Side-chain replacements in a nanobody against a TPM domain-containing protein

The surface covered by the binder combined helices, strands and connecting loops of a TPM domain-containing protein from unclassified Acidobacteriota. All structures and outcomes below were computed, and none was checked by experiment.

Target sequence: MIQLTCLAITLAALTTSAPPLLAQPRPIIQVAIDVQGVGPAASDAAAKLFGDIRKGLEAASDIQVISRADARRVVRVLVSAAGSVYGASLIVTERYDRETLMVLGIEDDDLAGRMMMLQIVNEHQGFAGTDLAEIGRRIVATLNDGVFAALRSIGKP

Starting nanobody: QVQLVESGGGLVQAGGSLRLSCVVSGSVSGFSGVGWYRQAPGKQRELVAAISSGGITRYVDSVKGRFTISKDNAKKTVYLQMNSLKPEDTADYFCNLYVLGRLLGDVWGQGTQVTVSS

Predicted complex (target, then binder):
């Protein structure tokens, strides 16, 4: 009883008392996850990989997985299966919203509309192996070392 | 790393003026824009005015004719001149930087408080 209470307090204190290189708490990173299989042979692998990636990302307190309709950033994975071998391609995309285009000085409504259809590719990498769970862990590690590390290094309001 | 530092806030009577400054430190390359935003207690942050690296300015309707955004490239500073201030302009003011095509297309400053008393 007392040890459990002390451990909980200690964990909370450690998470609040050791800020990294930032002067303030990091902002919440909001992303959507889109995992698709190439053909019916990869559909079960896509479903498992989706769950593994979501769980891996949500383990961090500063990441929130949201719906694709609401997200500016999308973690996109295309997975294929050939026998016991899986391949996965990771692409992280970002889209402009109207407010960002206004700040950039994009005045023309037609141009702004076309620019909001663009996908900015911020990460791309391929993975292969026979262990789908390991591929999922490698994808999460790549995100944490790449695009999320970059997002975590900026200042916040 | 790029940082933004806001300054110039304070307490002012209605009808008065303040000039906010947003100093950009670090290297910025590429097409960009700086926006001034505000957030009143209990409200969502809203864009107030913006200026692009090409000099295009934008204002929300509630501040048109009263606020002017400008920049001084030599000082790496974006200004917000606020005239005819009203109590509803009371808020924390923040500047933000976007750079076209970069993953880190938004950088926020710490904010500066503006309080307009009646």
């Amino acid at each position: 009883m007392i040890q459990l209470t002390c451990l909980a307090i200690t964990l909370a204190a450690l998470t609040t008392s050791a800020p990294p290189l930032l002067a303030q708490p990091r902002p919440i990173i909001q992303v959507a996850i889109d995992v698709q299989g190439v053909g019916p042979a990869a559909s079960d692998a896509a479903a498992k990989l989706f769950g593994d990636i979501r769980k891996g990302l949500e383990a961090a307190s500063d990441i929130q997985v949201i719906s694709r309709a609401d997200a500016r950033r999308v973690v996109r994975v295309l997975v294929s299966a050939a026998g016991s071998v899986y391949g996965a391609s990771l692409i992280v995309t970002e889209r402009y919203d109207r407010e960002t285009l206004m700040v950039l000085g994009i005045e023309d409504d037609d141009l702004a509309g076309r620019m909001m259809m663009l996908q900015i590719v911020n990460e791309h990498q391929g993975f292969a192996g026979t262990d789908l769970a390991e591929i999922g862990r490698r994808i999460v590690a790549t995100l944490n070392d790449g695009v999320f590390a970059a997002l975590r290094s900026i200042g916040k309001p | 790393q790029v940082q933004l530092v806001e300054s110039g806030g304070g307490l002012v009577q209605a009808g008065g003026s303040l000039r906010l400054s947003c100093v950009v430190s670090g290297s910025v390359s590429g097409f960009s824009g700086v926006g001034w935003y505000r957030q009143a207690p209990g409200k969502q942050r809203e864009l107030v005015a913006a200026i692009s690296s090409g000099g295009i300015t934008r204002y929300v309707d509630s501040v048109k004719g009263r606020f002017t955004i400008s920049k001084d490239n030599a000082k790496k500073t974006v200004y917000l001149q606020m005239n005819s201030l009203k109590p509803e302009d009371t808020a924390d003011y923040f500047c933000n930087l976007y750079v076209l095509g970069r993953l880190l297309g938004d950088v926020w400053g710490q904010g500066t408080q503006v309080t307009v008393s009646s």

Residues were numbered sequentially along each chain, without an antibody numbering scheme. Each variant was built on, and compared with, the best design so far, called the template. All replacements were in the binder's complementarity-determining regions (CDRs).

Tyr98Lys, in CDR3, ranked better than the starting design and became the template. Tyrosine had rested against target Thr100, Val103 and Leu104, all in one helix, whereas lysine kept only Thr100 and Val103. Its slender, flexible chain may have fitted there more easily than a ring, although the contacts alone did not explain the gain.

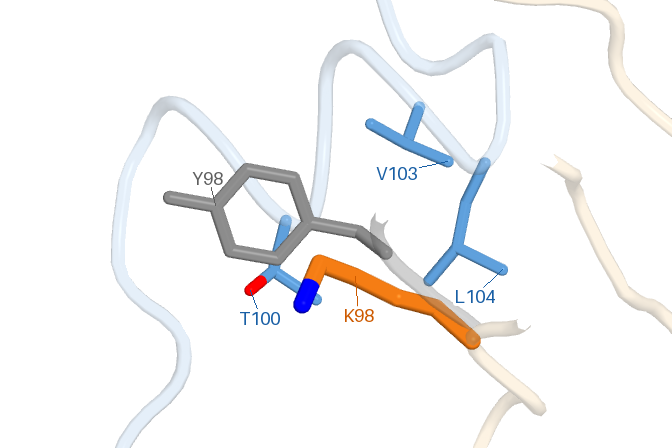
Tyr98Lys beside target Thr100, Val103 and Leu104, with the old side chain gray, the new one orange and target residues blue. These views use one predicted model apiece and draw its polar contacts as dashes; only those that persist from model to model count as bonds in the text.

Gly33Trp and Gly35Ile in CDR1, together with Arg58Leu in CDR2, ranked far worse, and the variant could not be placed reliably on the target. Both glycines had lain at the edge of contact with target Val103, and Arg58 had leaned on target Met102. Large side chains may have lacked room at the glycine sites, but no replacement was tested alone.

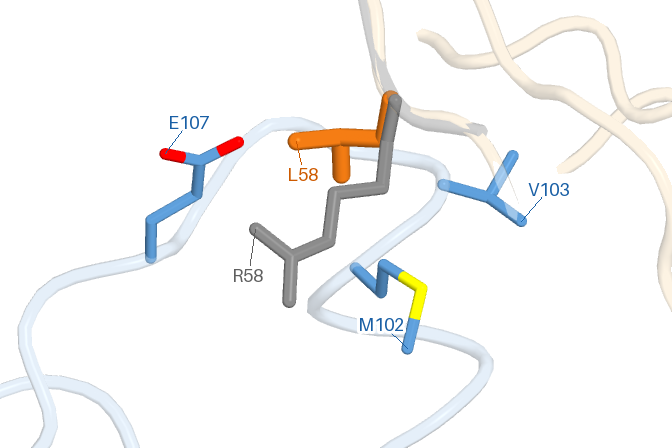
Arg58Leu near target Met102, Val103 and Glu107, with the variant laid onto the template's pose.

Combining Gly35Glu (CDR1), Ala50Leu (CDR2) and Gly101Asn (CDR3) also ranked far worse and left the binding mode uncertain. In the template, Ala50 had sat against target Val103, Gly35 had grazed it, and the Gly101 backbone had hydrogen-bonded to target Tyr96. Every replacement added bulk, so crowding was a plausible cause.

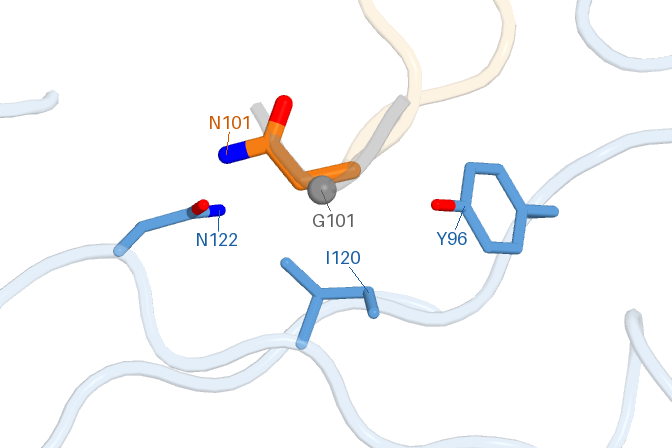
Gly101Asn near target Tyr96, Ile120 and Asn122, with the variant laid onto the template's pose.

With Ser32Trp in CDR1 and Leu100Ser and Leu103Val in CDR3, the modelled interaction became stronger, and this variant became the template. The binder shifted on the target. Ser100 kept leucine's contact with target Tyr96, added a hydrogen bond to it and reached target Leu104. Binder residue 103 moved from target Glu94, Arg95, Tyr96 and Ile120 to Asn122, Ala150 and Leu151, a largely nonpolar site suited to valine. Trp32, like serine, only brushed target Leu104.

Elsewhere, binder Arg102 gained hydrogen bonds with target Asn122 and a salt bridge with Glu123, while framework Leu47 lost touch with target Glu99. The rearranged CDR3 probably contributed, but no single replacement could be credited.

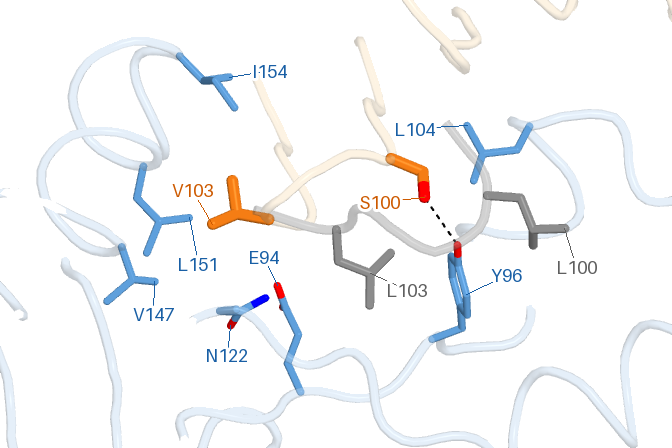
Leu103Val and Leu100Ser among target Glu94, Tyr96, Leu104, Asn122 and Leu151.

Asp106Gly, in CDR3, lowered predicted affinity. Aspartate had lain against target Lys156, a suitable neighbor for an acid, while glycine only skimmed target Ile154. The binder moved and Ser100 lost its hold on target Tyr96. A new hydrogen bond from the Gly101 backbone to that tyrosine and a contact between binder Trp108 and target Ile154 apparently did not compensate.

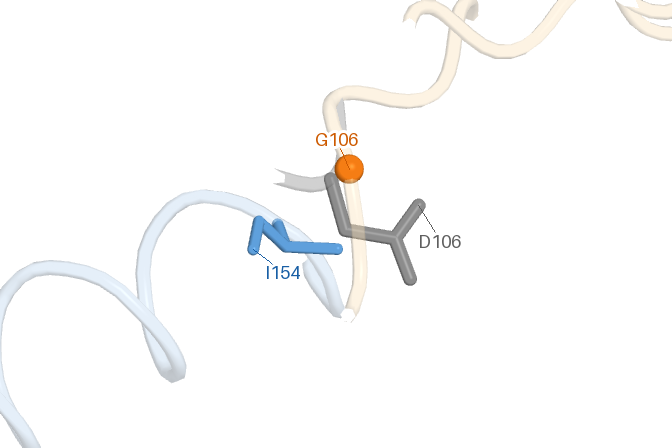
Asp106Gly near target Ile154, with the template laid onto the variant's pose.

The CDR3 replacement Leu104Gln ranked worse. Leucine had nestled against target Glu94, Tyr96 and Ile120, with its backbone hydrogen-bonded to Glu94. Glutamine kept these contacts and added a backbone bond to target Arg72, but the pose changed and binder Ser100 fitted less closely against Tyr96. A polar amide was probably a poorer match than leucine for the aromatic and aliphatic groups there.

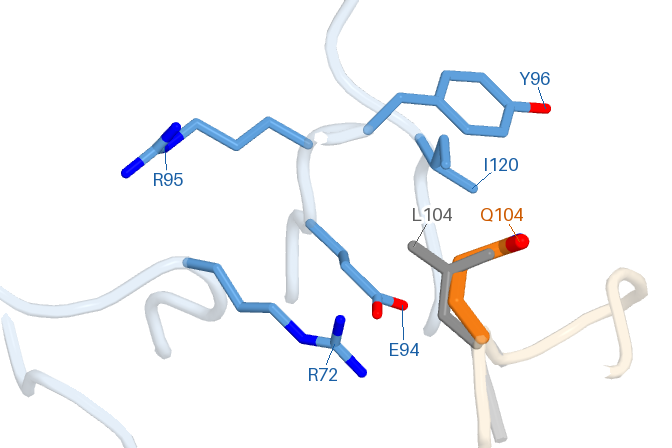
Leu104Gln among target Arg72, Glu94, Tyr96 and Ile120.

Lys98Leu, also in CDR3, ranked far worse, with no dependable placement of the binder. Lysine had run along target Thr100 and Val103. As it had now outperformed both tyrosine and leucine, the site seemed to favor an unbranched chain with a charged tip over hydrophobic bulk, although no salt bridge was seen.

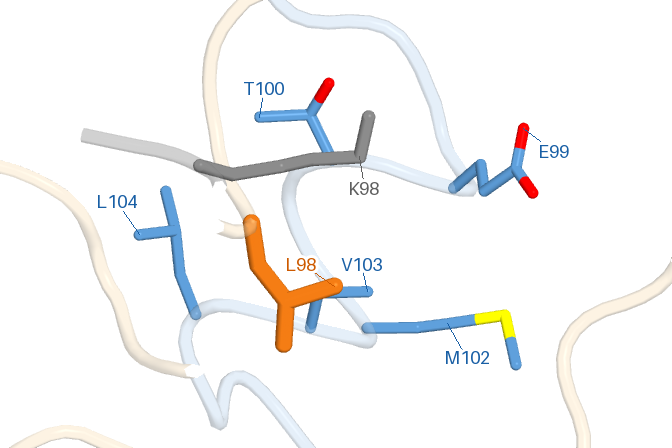
Lys98Leu near target Glu99, Thr100 and Val103, with the variant laid onto the template's pose.

Phe31Ile in CDR1 was next combined with the CDR3 reversions Lys98Tyr and Val103Leu, and predicted affinity was far lower. No trustworthy pose emerged. Phe31 had been only marginally in contact with target Leu104, whereas Lys98 had met target Thr100 and Val103, and binder Val103 had met target Asn122, Ala150 and Leu151. Restoring tyrosine may have contributed, given the earlier result at position 98.

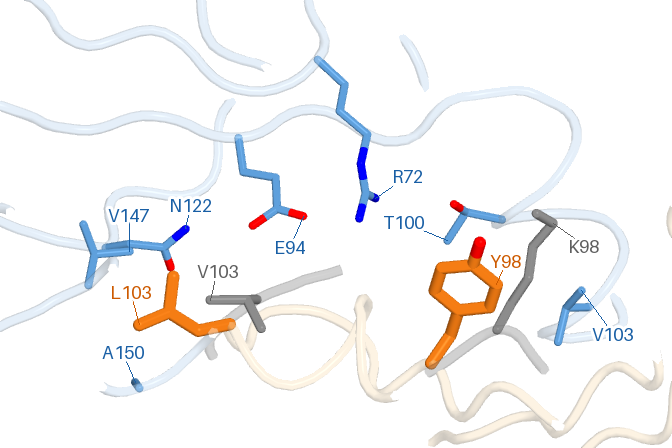
Val103Leu and Lys98Tyr with target Thr100, Val103, Asn122 and Ala150.

Phe31Ile and Val34Ile in CDR1, with Arg58His in CDR2, left the ranking about unchanged, so the template was retained. Ile31 sat more firmly against target Leu104, and residue 34 remained at the fringe of target Val103. Histidine preserved the contact with target Met102 while removing a positive charge close to target Arg98, and binder Leu47 regained target Glu99. These apparently favorable changes brought no net benefit.

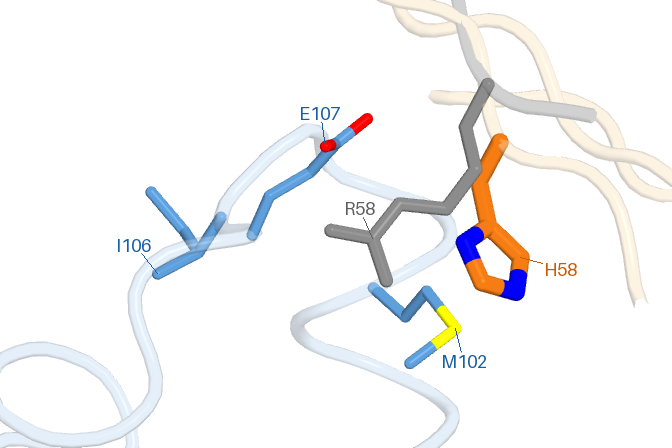
Arg58His beside target Met102, Ile106 and Glu107.

The modelled interaction became far weaker with Ser52Gly in CDR2 and Ser100Gly and Arg102Ser in CDR3. Residue 52 largely withdrew from target Leu104, and Gly100 had no hydroxyl to offer target Tyr96. Ser102 lost arginine's hydrogen bonds with target Asn122 and its salt bridge with Glu123. As the binder shifted, its Leu104 also lost the backbone bond to target Glu94. Trimming so much of the polar network probably explained the decline.

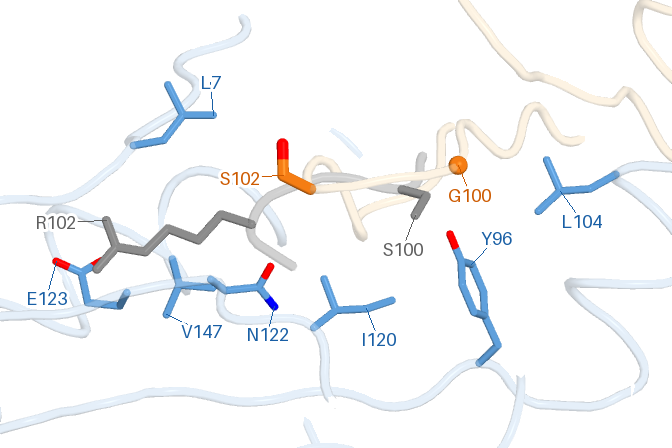
Arg102Ser and Ser100Gly near target Tyr96, Leu104, Asn122 and Glu123.

A variant carrying Phe31Leu (CDR1), Ile56Leu (CDR2) and Ser100Asn (CDR3) ranked worse. Leu31 drew closer to target Leu104, and Leu56 kept isoleucine's contacts with target Gly105 and Glu107. Asn100 still hydrogen-bonded to target Tyr96 but no longer nestled against it. The pose moved, and the backbones of binder Arg102 and Leu104 lost bonds to target Asn122 and Glu94, respectively, suggesting a less well seated CDR3.

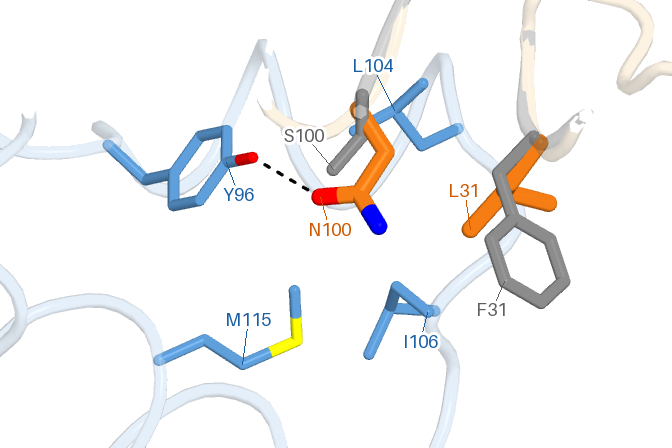
Ser100Asn and Phe31Leu near target Tyr96, Leu104, Ile106 and Met115, with the template laid onto the variant's pose.

Predicted affinity was lower after Trp32Met in CDR1. Methionine made fuller contact with target Leu104 than tryptophan had, but the binder shifted, separating its Leu47 from target Val103 and its Ile56 from target Glu107. Tryptophan may therefore have helped indirectly, by supporting the binder's loops or orientation.

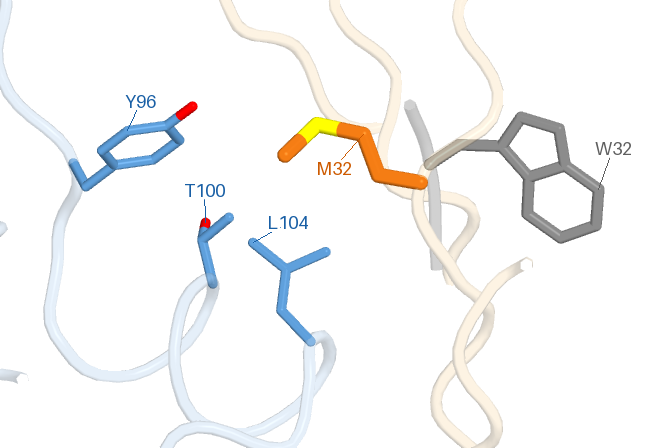
Trp32Met near target Tyr96, Thr100 and Leu104.

Val34Ile in CDR1, with Thr57Pro and Arg58His in CDR2, ranked better and became the template. Ile34 stayed marginal to target Val103, and Pro57 lightly touched target Glu107, where threonine had made no consistent contact. His58 again kept target Met102 without the like-charge approach to Arg98, and binder Leu47 recovered target Glu99. The earlier variant sharing Ile34 and His58 had been neutral, so either proline helped, perhaps by stiffening CDR2, or Phe31Ile had masked a gain.

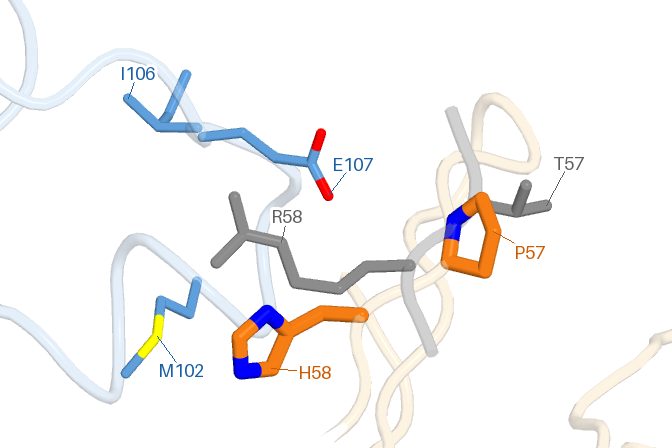
Arg58His and Thr57Pro beside target Met102, Ile106 and Glu107.

Arg102Tyr, Val103Leu and Val107Phe, all in CDR3, weakened the modelled interaction. Tyr102 only grazed target Ile120 and Asn122, giving up arginine's hydrogen bonds and its salt bridge with Glu123. Leu103 added target Val147 to valine's contacts, and Phe107 stayed on target Ile154. The binder shifted, and its N-terminus lost contacts with target Ile154 and Lys156. The extra hydrophobic bulk apparently could not make up for the lost polar interactions.

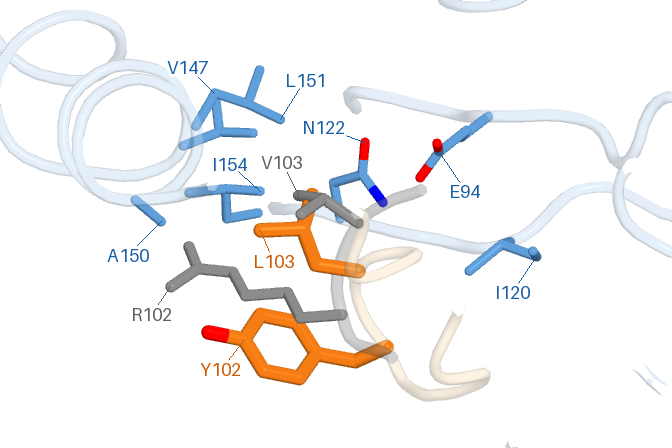
Val103Leu and Arg102Tyr among target Ile120, Asn122, Val147, Ala150 and Leu151.

Phe31Tyr (CDR1), Ile56Pro (CDR2) and Leu104Trp (CDR3) together ranked far worse. In this template, Phe31 had lain against target Leu104, Ile106 and Met115. Tyrosine hydrogen-bonded to the backbone of target Leu104 but left the other two. Pro56 lost target Gly105 and Glu107. Trp104 retained target Glu94 and Tyr96 and reached target Leu104, but lost Ile120 and the backbone bonds to Arg73 and Glu94. The binder was displaced, possibly in part because tryptophan was too large for leucine's site.

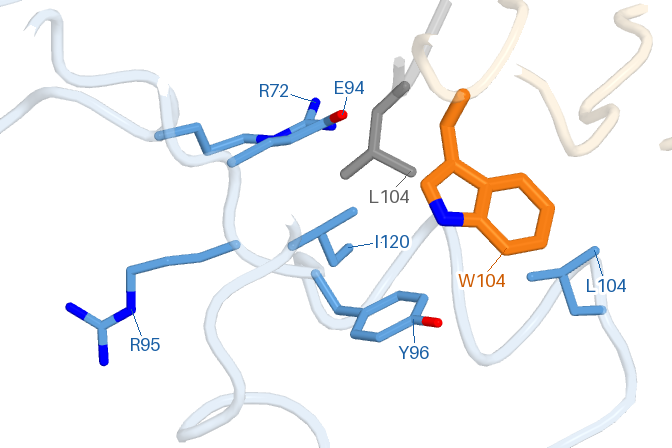
Leu104Trp among target Glu94, Tyr96, Leu104 and Ile120.

The best design overall carried Ser32Trp, Val34Ile, Thr57Pro, Arg58His, Tyr98Lys, Leu100Ser and Leu103Val. It ranked far better than the starting nanobody, and its interface was predicted with confidence.

Final nanobody: QVQLVESGGGLVQAGGSLRLSCVVSGSVSGFWGIGWYRQAPGKQRELVAAISSGGIPHYVDSVKGRFTISKDNAKKTVYLQMNSLKPEDTADYFCNLKVSGRVLGDVWGQGTQVTVSS

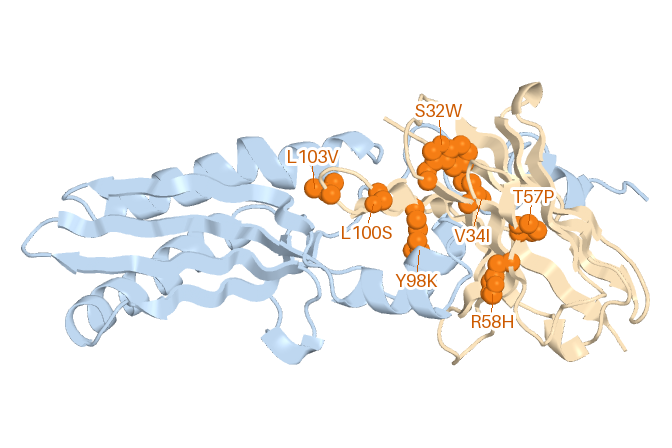
The whole final complex, with the target pale blue, the binder pale orange and side chains that differ from the start as orange spheres.

The predictions favored a binder that covered the target helix from Glu99 to Leu104 with framework Tyr37 and Leu47, small Ala50 and Ser52, His58 and flexible, charged Lys98. Nonpolar Phe31 and Ile56 covered the adjoining surface, and Trp32 was preferred to methionine despite little direct contact. In CDR3, they favored a small hydrogen-bonding residue at 100 for target Tyr96, arginine at 102 for target Asn122 and Glu123, and a compact hydrophobe at 103 for target Ala150 and Leu151. Leucine suited position 104, beside target Tyr96 and Ile120, and aspartate suited 106.

Single replacements argued against leucine or tyrosine at binder position 98, glutamine at 104 and glycine at 106. Combined replacements argued, less conclusively, against enlarging the binder's small residues facing target Val103, removing Arg102, or introducing Pro56 or Trp104. An added local contact generally did not raise predicted affinity when the polar contacts of CDR3 were lost.